# A minibinder against a phage baseplate protein

The target, a phage baseplate protein or one domain of it, has the sequence: MIGVDRNSGATVDDWLQFVQRATRALTTPLGTRQKRPLYGSRIPELLGQNLGDDLLLLAQSHAAQAFYNPANGIGDFAPQVIVASRQDAGLLLRFAGTWKNRQQTFEVVT

The starting binder, 80 residues long, has the sequence: MFILELLPPPQPPREEIDEEGNIVWTAGGIRFRFRGLDDAEELRRIIDRFEEHARRGRRSRELEAVIEALRAYYEFLRRR

Predicted structure:
């Protein structure tokens, strides 16, 4: 379902909160949170390197890992397609998959 | 451009060409869509870099699946 009525306005807010949680997890280097050393992803490791096309595939695999990492608390989304591309000096990641039994897409810029 | 697609059941290895001319390789529950990775020697170098990257970090089933799919594609290209 794509449409949202007033009674499900909290559903839109919940989705936006998920996107924020996912963005934070994907852009936080592993081991930087003292109380949660497994929180984050390896995507930030890629941003300081020479960007070749193969780097995009690494970014996709690290993004998939982040959703299956229980420490990240974003397992309510099940990724089906991950697209990576260059944007400016960083990466644009587009995700398609299911969130709470609904097909959803979103983007993260790193 | 790479598109990583996570497939629920194991898929047999195959190579296809999509409507946009991208090579589509499916193996090990993963589907790739890409251009410019049809050179076996370049693909071998990419695999070596991915293996080194995997060794520097914590074990990742997702990265291992990507590496294994790339290896299967490399063997397919080499025998073609």
């Amino acid at each position: 379902m794509i449409g949202v009525d007033r009674n499900s306005g909290a559903t839109v807010d919940d989705w936006l909160q998920f996107v924020q949680r996912a963005t934070r997890a994907l852009t936080t280097p592993l081991g930087t949170r003292q109380k949660r050393p497994l929180y984050g992803s390896r995507i930030p490791e890629l941003l300081g390197q020479n960007l070749g096309d193969d780097l995009l595939l690494l970014a996709q695999s690290h993004a998939a890992q982040a959703f299956y990492n229980p420490a990240n608390g974003i397992g309510d989304f099940a990724p089906q397609v991950i697209v990576a591309s260059r944007q400016d000096a960083g990466l644009l990641l587009r995700f398609a998959g299911t969130w709470k039994n609904r097909q959803q897409t979103f983007e993260v810029v790193t | 451009m790479f598109i990583l697609e996570l497939l629920p059941p194991p898929q047999p290895p195959r190579e296809e060409i999509d409507e946009e001319g991208n090579i589509v390789w499916t193996a090990g529950g993963i589907r790739f869509r890409f251009r410019g990775l049809d050179d076996a020697e370049e693909l071998r170098r990419i695999i070596d870099r991915f293996e080194e990257h995997a060794r520097r970090g914590r074990r990742s089933r997702e990265l291992e699946a990507v590496i294994e799919a790339l290896r299967a594609y490399y063997e397919f290209l080499r025998r073609r």

The site combines a helical face with a strand. On the target's helices, the nonpolar L57, L58 and A64 lie among R42, D53, D54, Q60, S61, H62, Q65 and Y68, and the binder meets them with its helices 1 and 2. The binder's N-terminal strand pairs with the target strand running from P79 to V83.

All structures and binding effects described here are calculated, not observed. Each mutant is made from the current lead, the best design up to that point, and compared with it. Mutations always refer to the binder.

## The helical face

H53F is predicted to leave the design a poorer binder. On helix 1, the binder's H53 hydrogen-bonds to target R42 and H62 and rests against R42 and L58. Phenylalanine has no ring nitrogens to make such side-chain bonds. That may be the cost, but the mutant's modelled pose is too uncertain to say.

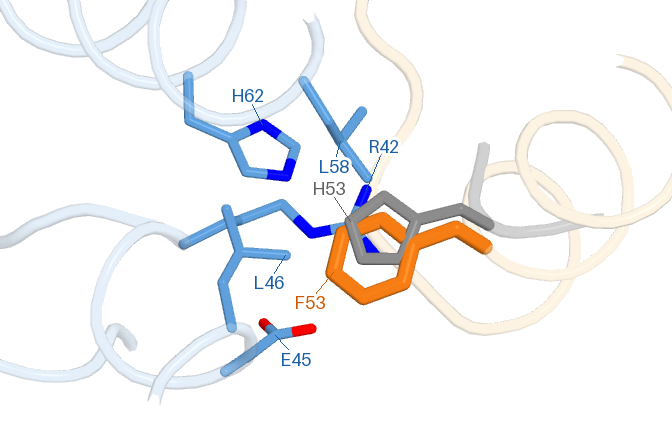
H53F near target R42, E45, L46, L58 and H62, with the old side chain in gray, the new one in orange and target residues in blue. Dashes in these pictures mark polar contacts in a single prediction; the text counts only contacts that most of the models share.

E62I appears strongly beneficial to predicted binding and becomes the current lead. The glutamate on helix 2 lies against target A64, Q65 and Y68 without forming a salt bridge. Isoleucine keeps those neighbors, reaches target S61 and adds a backbone hydrogen bond to Q65, as does the binder's adjacent R61. A nonpolar side chain probably covers this patch without the penalty of stripping water from an unpaired charge.

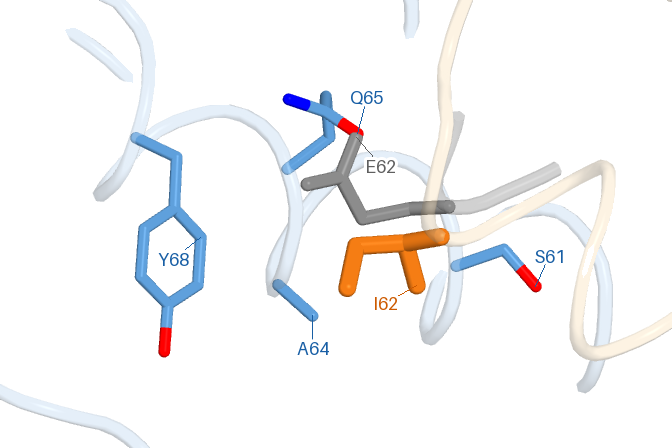
E62I among target S61, A64, Q65 and Y68.

The H53Y mutant's engagement with the target likely fades. Tyrosine hydrogen-bonds to target E45 and H62 and still touches L58, but it gives up histidine's contacts with R42. The binder's R58 now pairs with target E45 while sitting near the like charge of R42. Histidine's compact polar ring seems to suit this spot better than either larger aromatic.

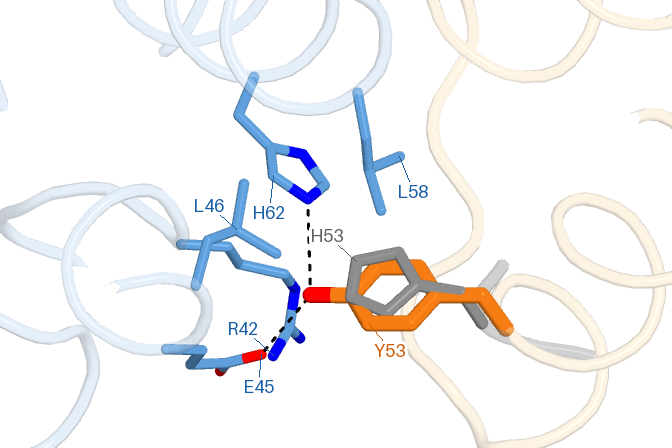
H53Y with target R42, E45, L46, L58 and H62.

In the R61M mutant, predicted recognition of the target is about equal to that of the current lead. This helix 2 residue bonds to target Q65 through its backbone, which methionine does too, so the charged side chain appears dispensable.

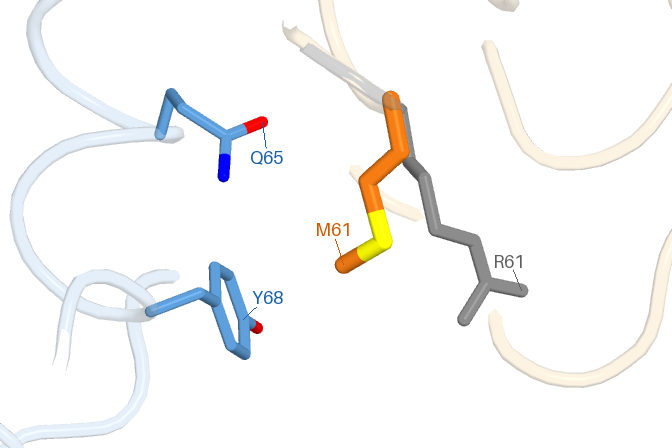
R61M beside target Q65 and Y68.

F50Y is predicted to leave binding essentially unchanged. Either ring projects from helix 1 onto target D54, L57 and L58. The tyrosine hydroxyl adds hydrogen bonds to the backbone of D54 and L58, which may only repay the bonds it gives up with water.

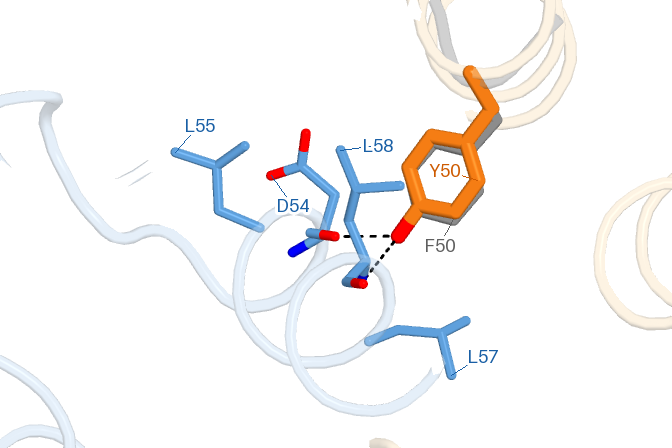
F50Y against target D54, L55, L57 and L58.

## The N-terminal segment and the middle of helix 2

I3T appears inconsequential for modelled binding. Threonine, branched like isoleucine and comfortable in a strand, preserves the contact with target V83. The position evidently accepts some polarity.

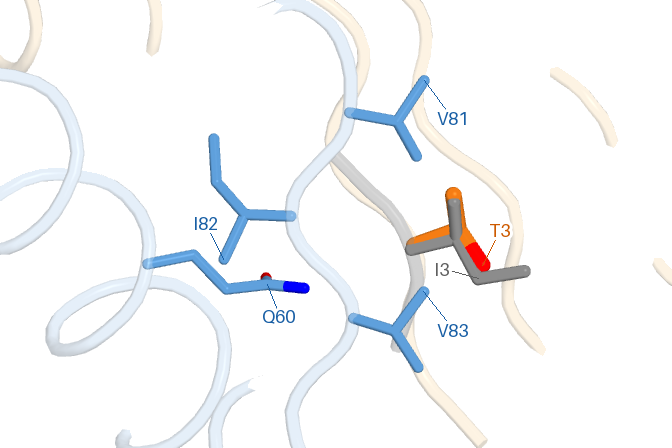
I3T alongside target Q60, V81, I82 and V83.

The F2Y mutant's engagement with the target likely fades sharply. Just ahead of the binder's first strand, F2 leans on target D53 and makes backbone hydrogen bonds to Q60 and A84. Tyrosine retains the D53 and Q60 contacts and touches L57, but loses the A84 bond. The added hydroxyl may be poorly accommodated, though these contacts hardly explain so large a drop.

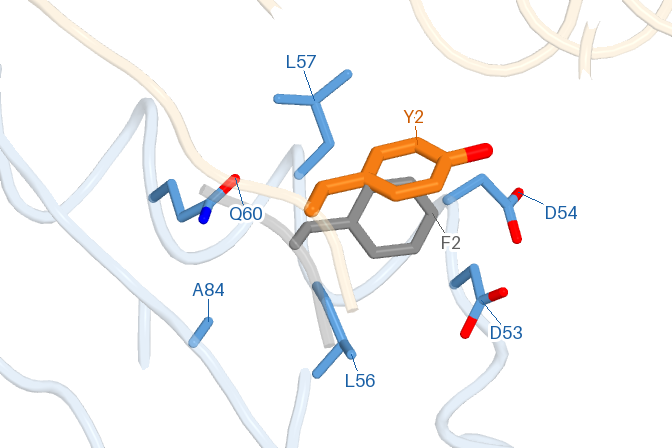
F2Y near target D53, L56, L57, Q60 and A84.

In the L63Y mutant, predicted recognition is far poorer than in the current lead. The leucine on helix 2 fits against target L58 and S61. Tyrosine leaves L58 for H62 and Q65, hydrogen-bonding to H62, while the binder's H53 loses its packing and a hydrogen bond with target R42. The ring is probably too bulky for the space and unsettles its neighbors.

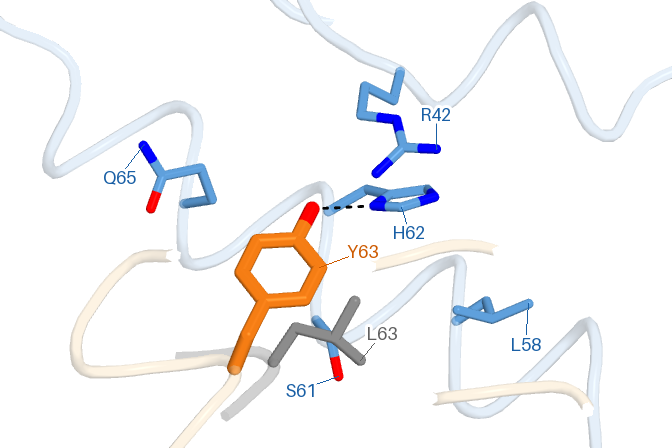
L63Y with target R42, L58, S61, H62 and Q65.

L4H is predicted to make a much poorer binder. The binder's L4 lays its side chain on target L57 and Q60 while its backbone pairs with I82. Histidine holds no lasting contact and the pose shifts, with the binder's R31 now pairing with target Q80 and its I3 leaving V83. A polar ring seems unable to secure the original strand pairing.

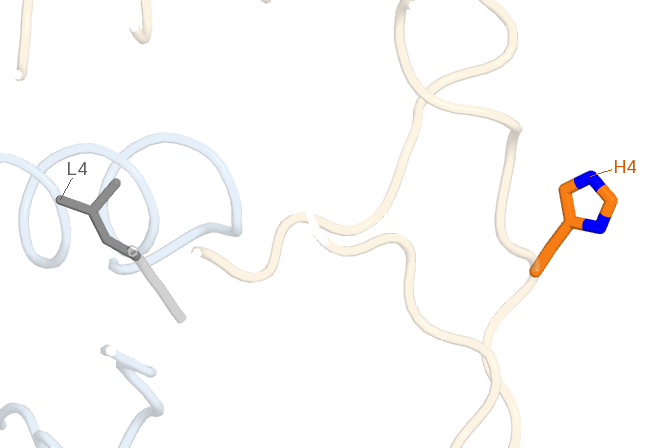
L4H, with the old binder laid onto the new pose and no target residue close enough to draw.

## Around the paired strands and target L57

G29N appears beneficial to predicted binding and joins E62I in the current lead. Neither glycine nor asparagine at this loop position keeps in touch with the target, although the binder's L6 gains a contact with target I82. The effect may be indirect, through the shape of the loop, but the contacts leave its cause open.

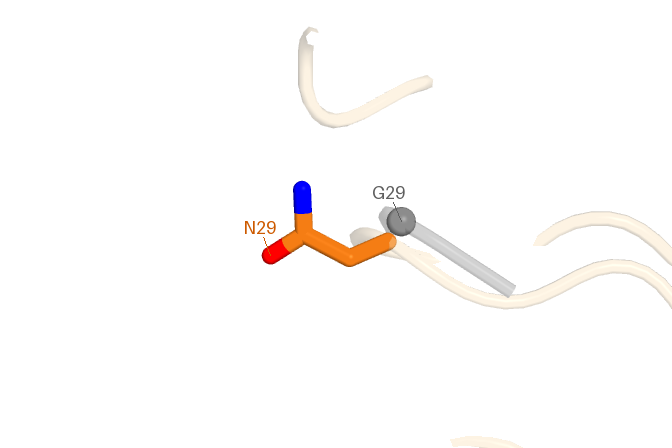
G29N, with no target residue close enough to draw.

The I3F mutant's engagement likely remains steady. The ring only grazes target Q60, V81, I82 and V83, where isoleucine rests on V83. Elsewhere, a salt bridge forms between binder R35 and target D53, while binder L4 and L6 lose some packing. Extra bulk here seems to bring no net return.

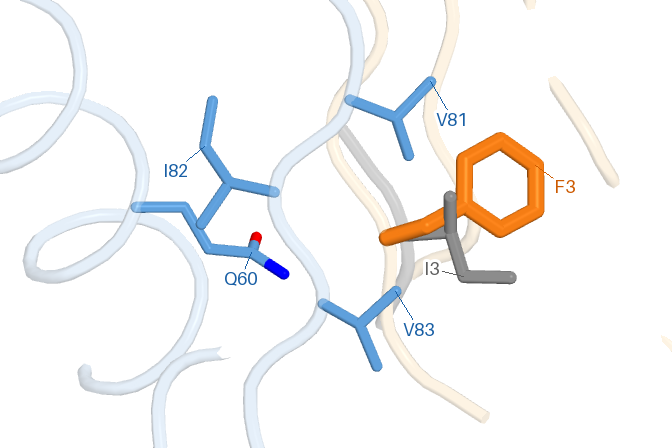
I3F over target Q60, V81, I82 and V83.

In the F50V mutant, predicted recognition roughly matches that of the current lead. Valine still meets target D54 and L58 but falls short of L57, with which the binder's L4 and V66 also lose contact. In this background the smaller nonpolar group appears sufficient, and phenylalanine is retained.

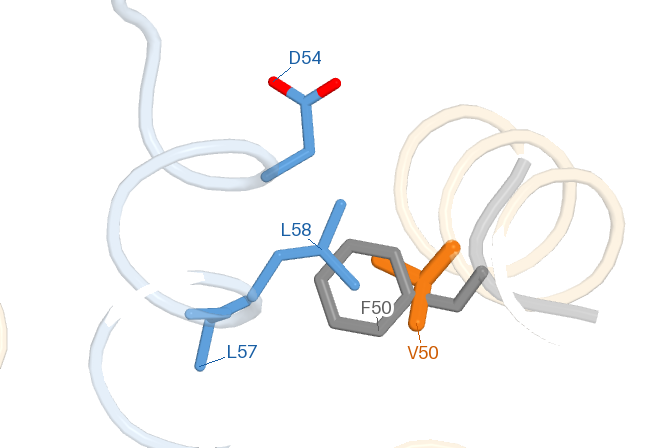
F50V facing target D54, L57 and L58.

L4I is predicted to give a poorer binder. Isoleucine preserves the backbone pairing with target I82 and the contact with Q60, but its side chain moves from L57 to I82, and the binder's L6 loses its own contact with I82. Since the two isomers are similarly nonpolar, the position probably discriminates by shape, preferring leucine's branch farther from the backbone.

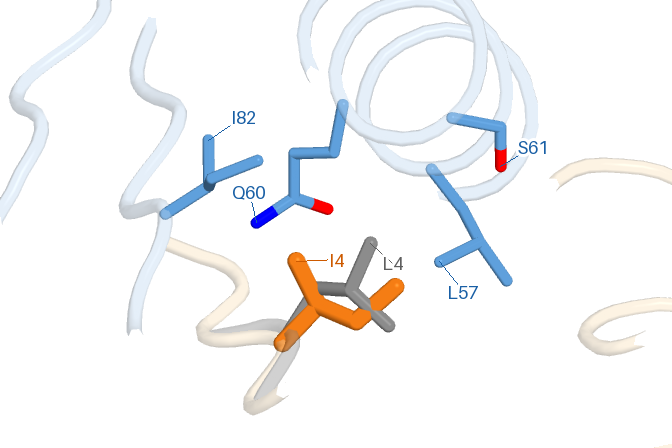
L4I among target L57, Q60, S61 and I82.

F2M appears to have little consequence for modelled binding. In the current lead, F2 touches target D53 and L57 and bonds through its backbone to Q60. Flexible methionine keeps these contacts, also lies against L56 and Q60, and restores the backbone bond to A84. That bond brings no clear gain, so its loss is unlikely to be the whole explanation for F2Y.

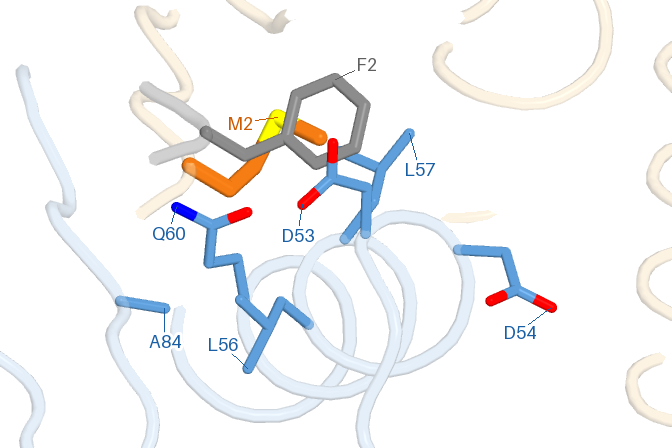
F2M near target D53, L56, L57, Q60 and A84.

## The nonpolar center and its rim

The L63S mutant's engagement with the target likely weakens. Serine gives up leucine's contacts with target L58 and S61 and makes no stable replacement. Taken with L63Y, this suggests a space that needs filling by a nonpolar side chain of moderate size.

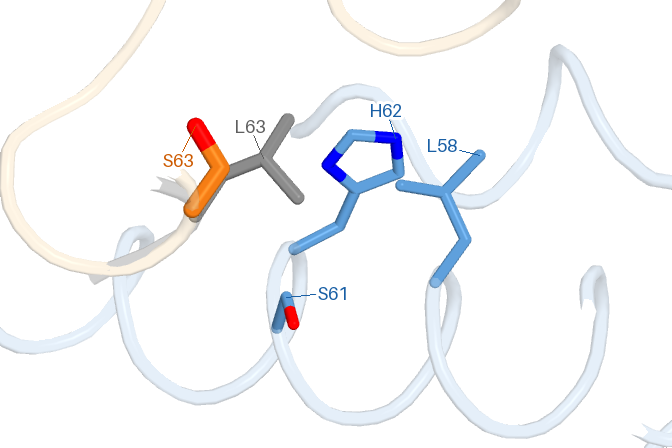
L63S facing target L58, S61 and H62.

In the F32L mutant, predicted recognition improves over the current lead, and the mutation is carried forward. On the binder's fourth strand, phenylalanine has no persistent target contact, and leucine merely brushes target L57. Binder L4 shifts from target L57 to I82, and binder L70 also leaves L57. The smaller residue may let the binder's core settle differently. L4I shows a similar shift with the opposite outcome, so that shift alone explains neither result.

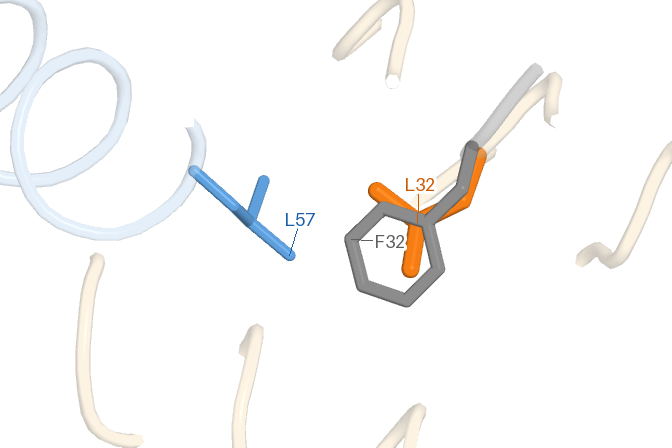
F32L near target L57.

R58W is predicted to leave the binder about as good as before. From the loop between the binder's helices, arginine lies on target L30 and L38 and hydrogen-bonds to the L38 backbone. Tryptophan covers the same leucines and exchanges that bond for one from its own backbone to target R42. Either large side chain seems to serve at this rim.

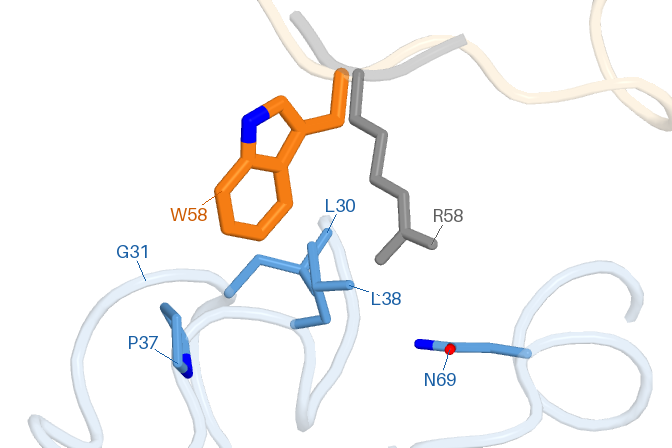
R58W beside target L30, G31, P37, L38 and N69.

F50V, made this time in the lead carrying F32L, appears detrimental to predicted binding. Valine again keeps target D54 and L58 and misses L57, and the binder's R58 loses its bond to the target L38 backbone. F32L is the only difference from the earlier test, so with one phenylalanine near target L57 already reduced, shrinking another may leave too little packing.

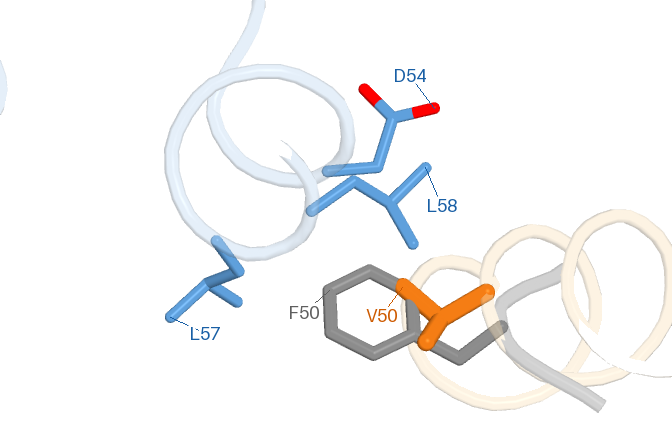
F50V in the F32L background, with target D54, L57 and L58.

The V66A mutant's engagement likely falls off steeply. Valine on helix 2 presses on target L57, whereas alanine only skims S61. The binder's L70 regains contact with L57, apparently without compensating. Trimming the valine probably opens a gap in the nonpolar center of the interface.

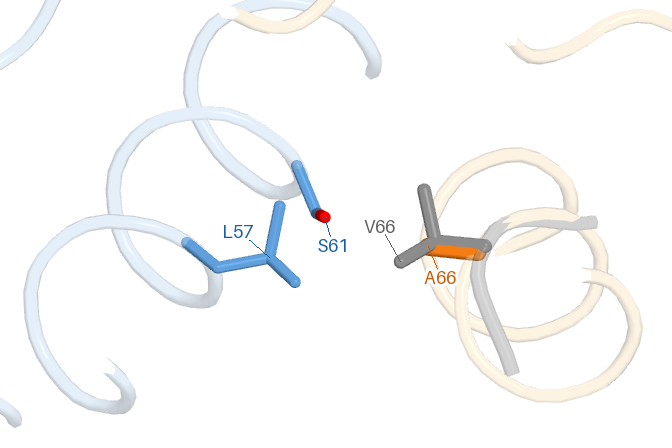
V66A near target L57 and S61.

## The interface as a whole

The best design carries G29N/F32L/E62I. It is predicted to bind far better than the starting binder, and its interface is modelled with confidence.

Its sequence is: MFILELLPPPQPPREEIDEEGNIVWTAGNIRLRFRGLDDAEELRRIIDRFEEHARRGRRSRILEAVIEALRAYYEFLRRR

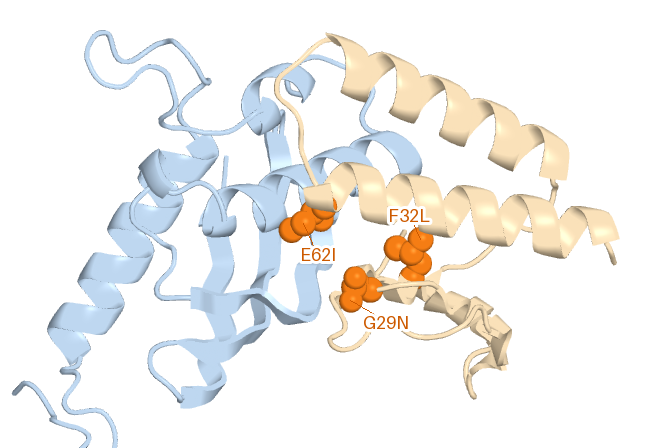
The final complex, with the target in pale blue, the binder in pale orange and the side chains that differ from the start as orange spheres.

On the helical face, the predictions favor close nonpolar packing: isoleucine at binder position 62 over target A64, Q65 and Y68, leucine at 63 against L58 and S61, and valine at 66 on L57. Binder position 50 does best to keep its aromatic ring over target D54, L57 and L58, particularly when position 32 is leucine. At binder position 53 they favor histidine, bridging target R42 and H62.

Along the strand, they favor backbone pairing with target Q80 and I82, with leucine at binder position 4 and phenylalanine or methionine at 2. Binder positions 3, 58 and 61 tolerate the replacements tried, while N29 and L32 seem to help indirectly.

The changes the predictions disfavor in the binder are glutamate at 62, tyrosine at 2 or 63, larger aromatics at 53, histidine or isoleucine at 4, and small residues at 63 or 66. An added hydrogen bond is no assurance of better predicted binding, and a mutation tolerated in one background needs checking again once its surroundings change.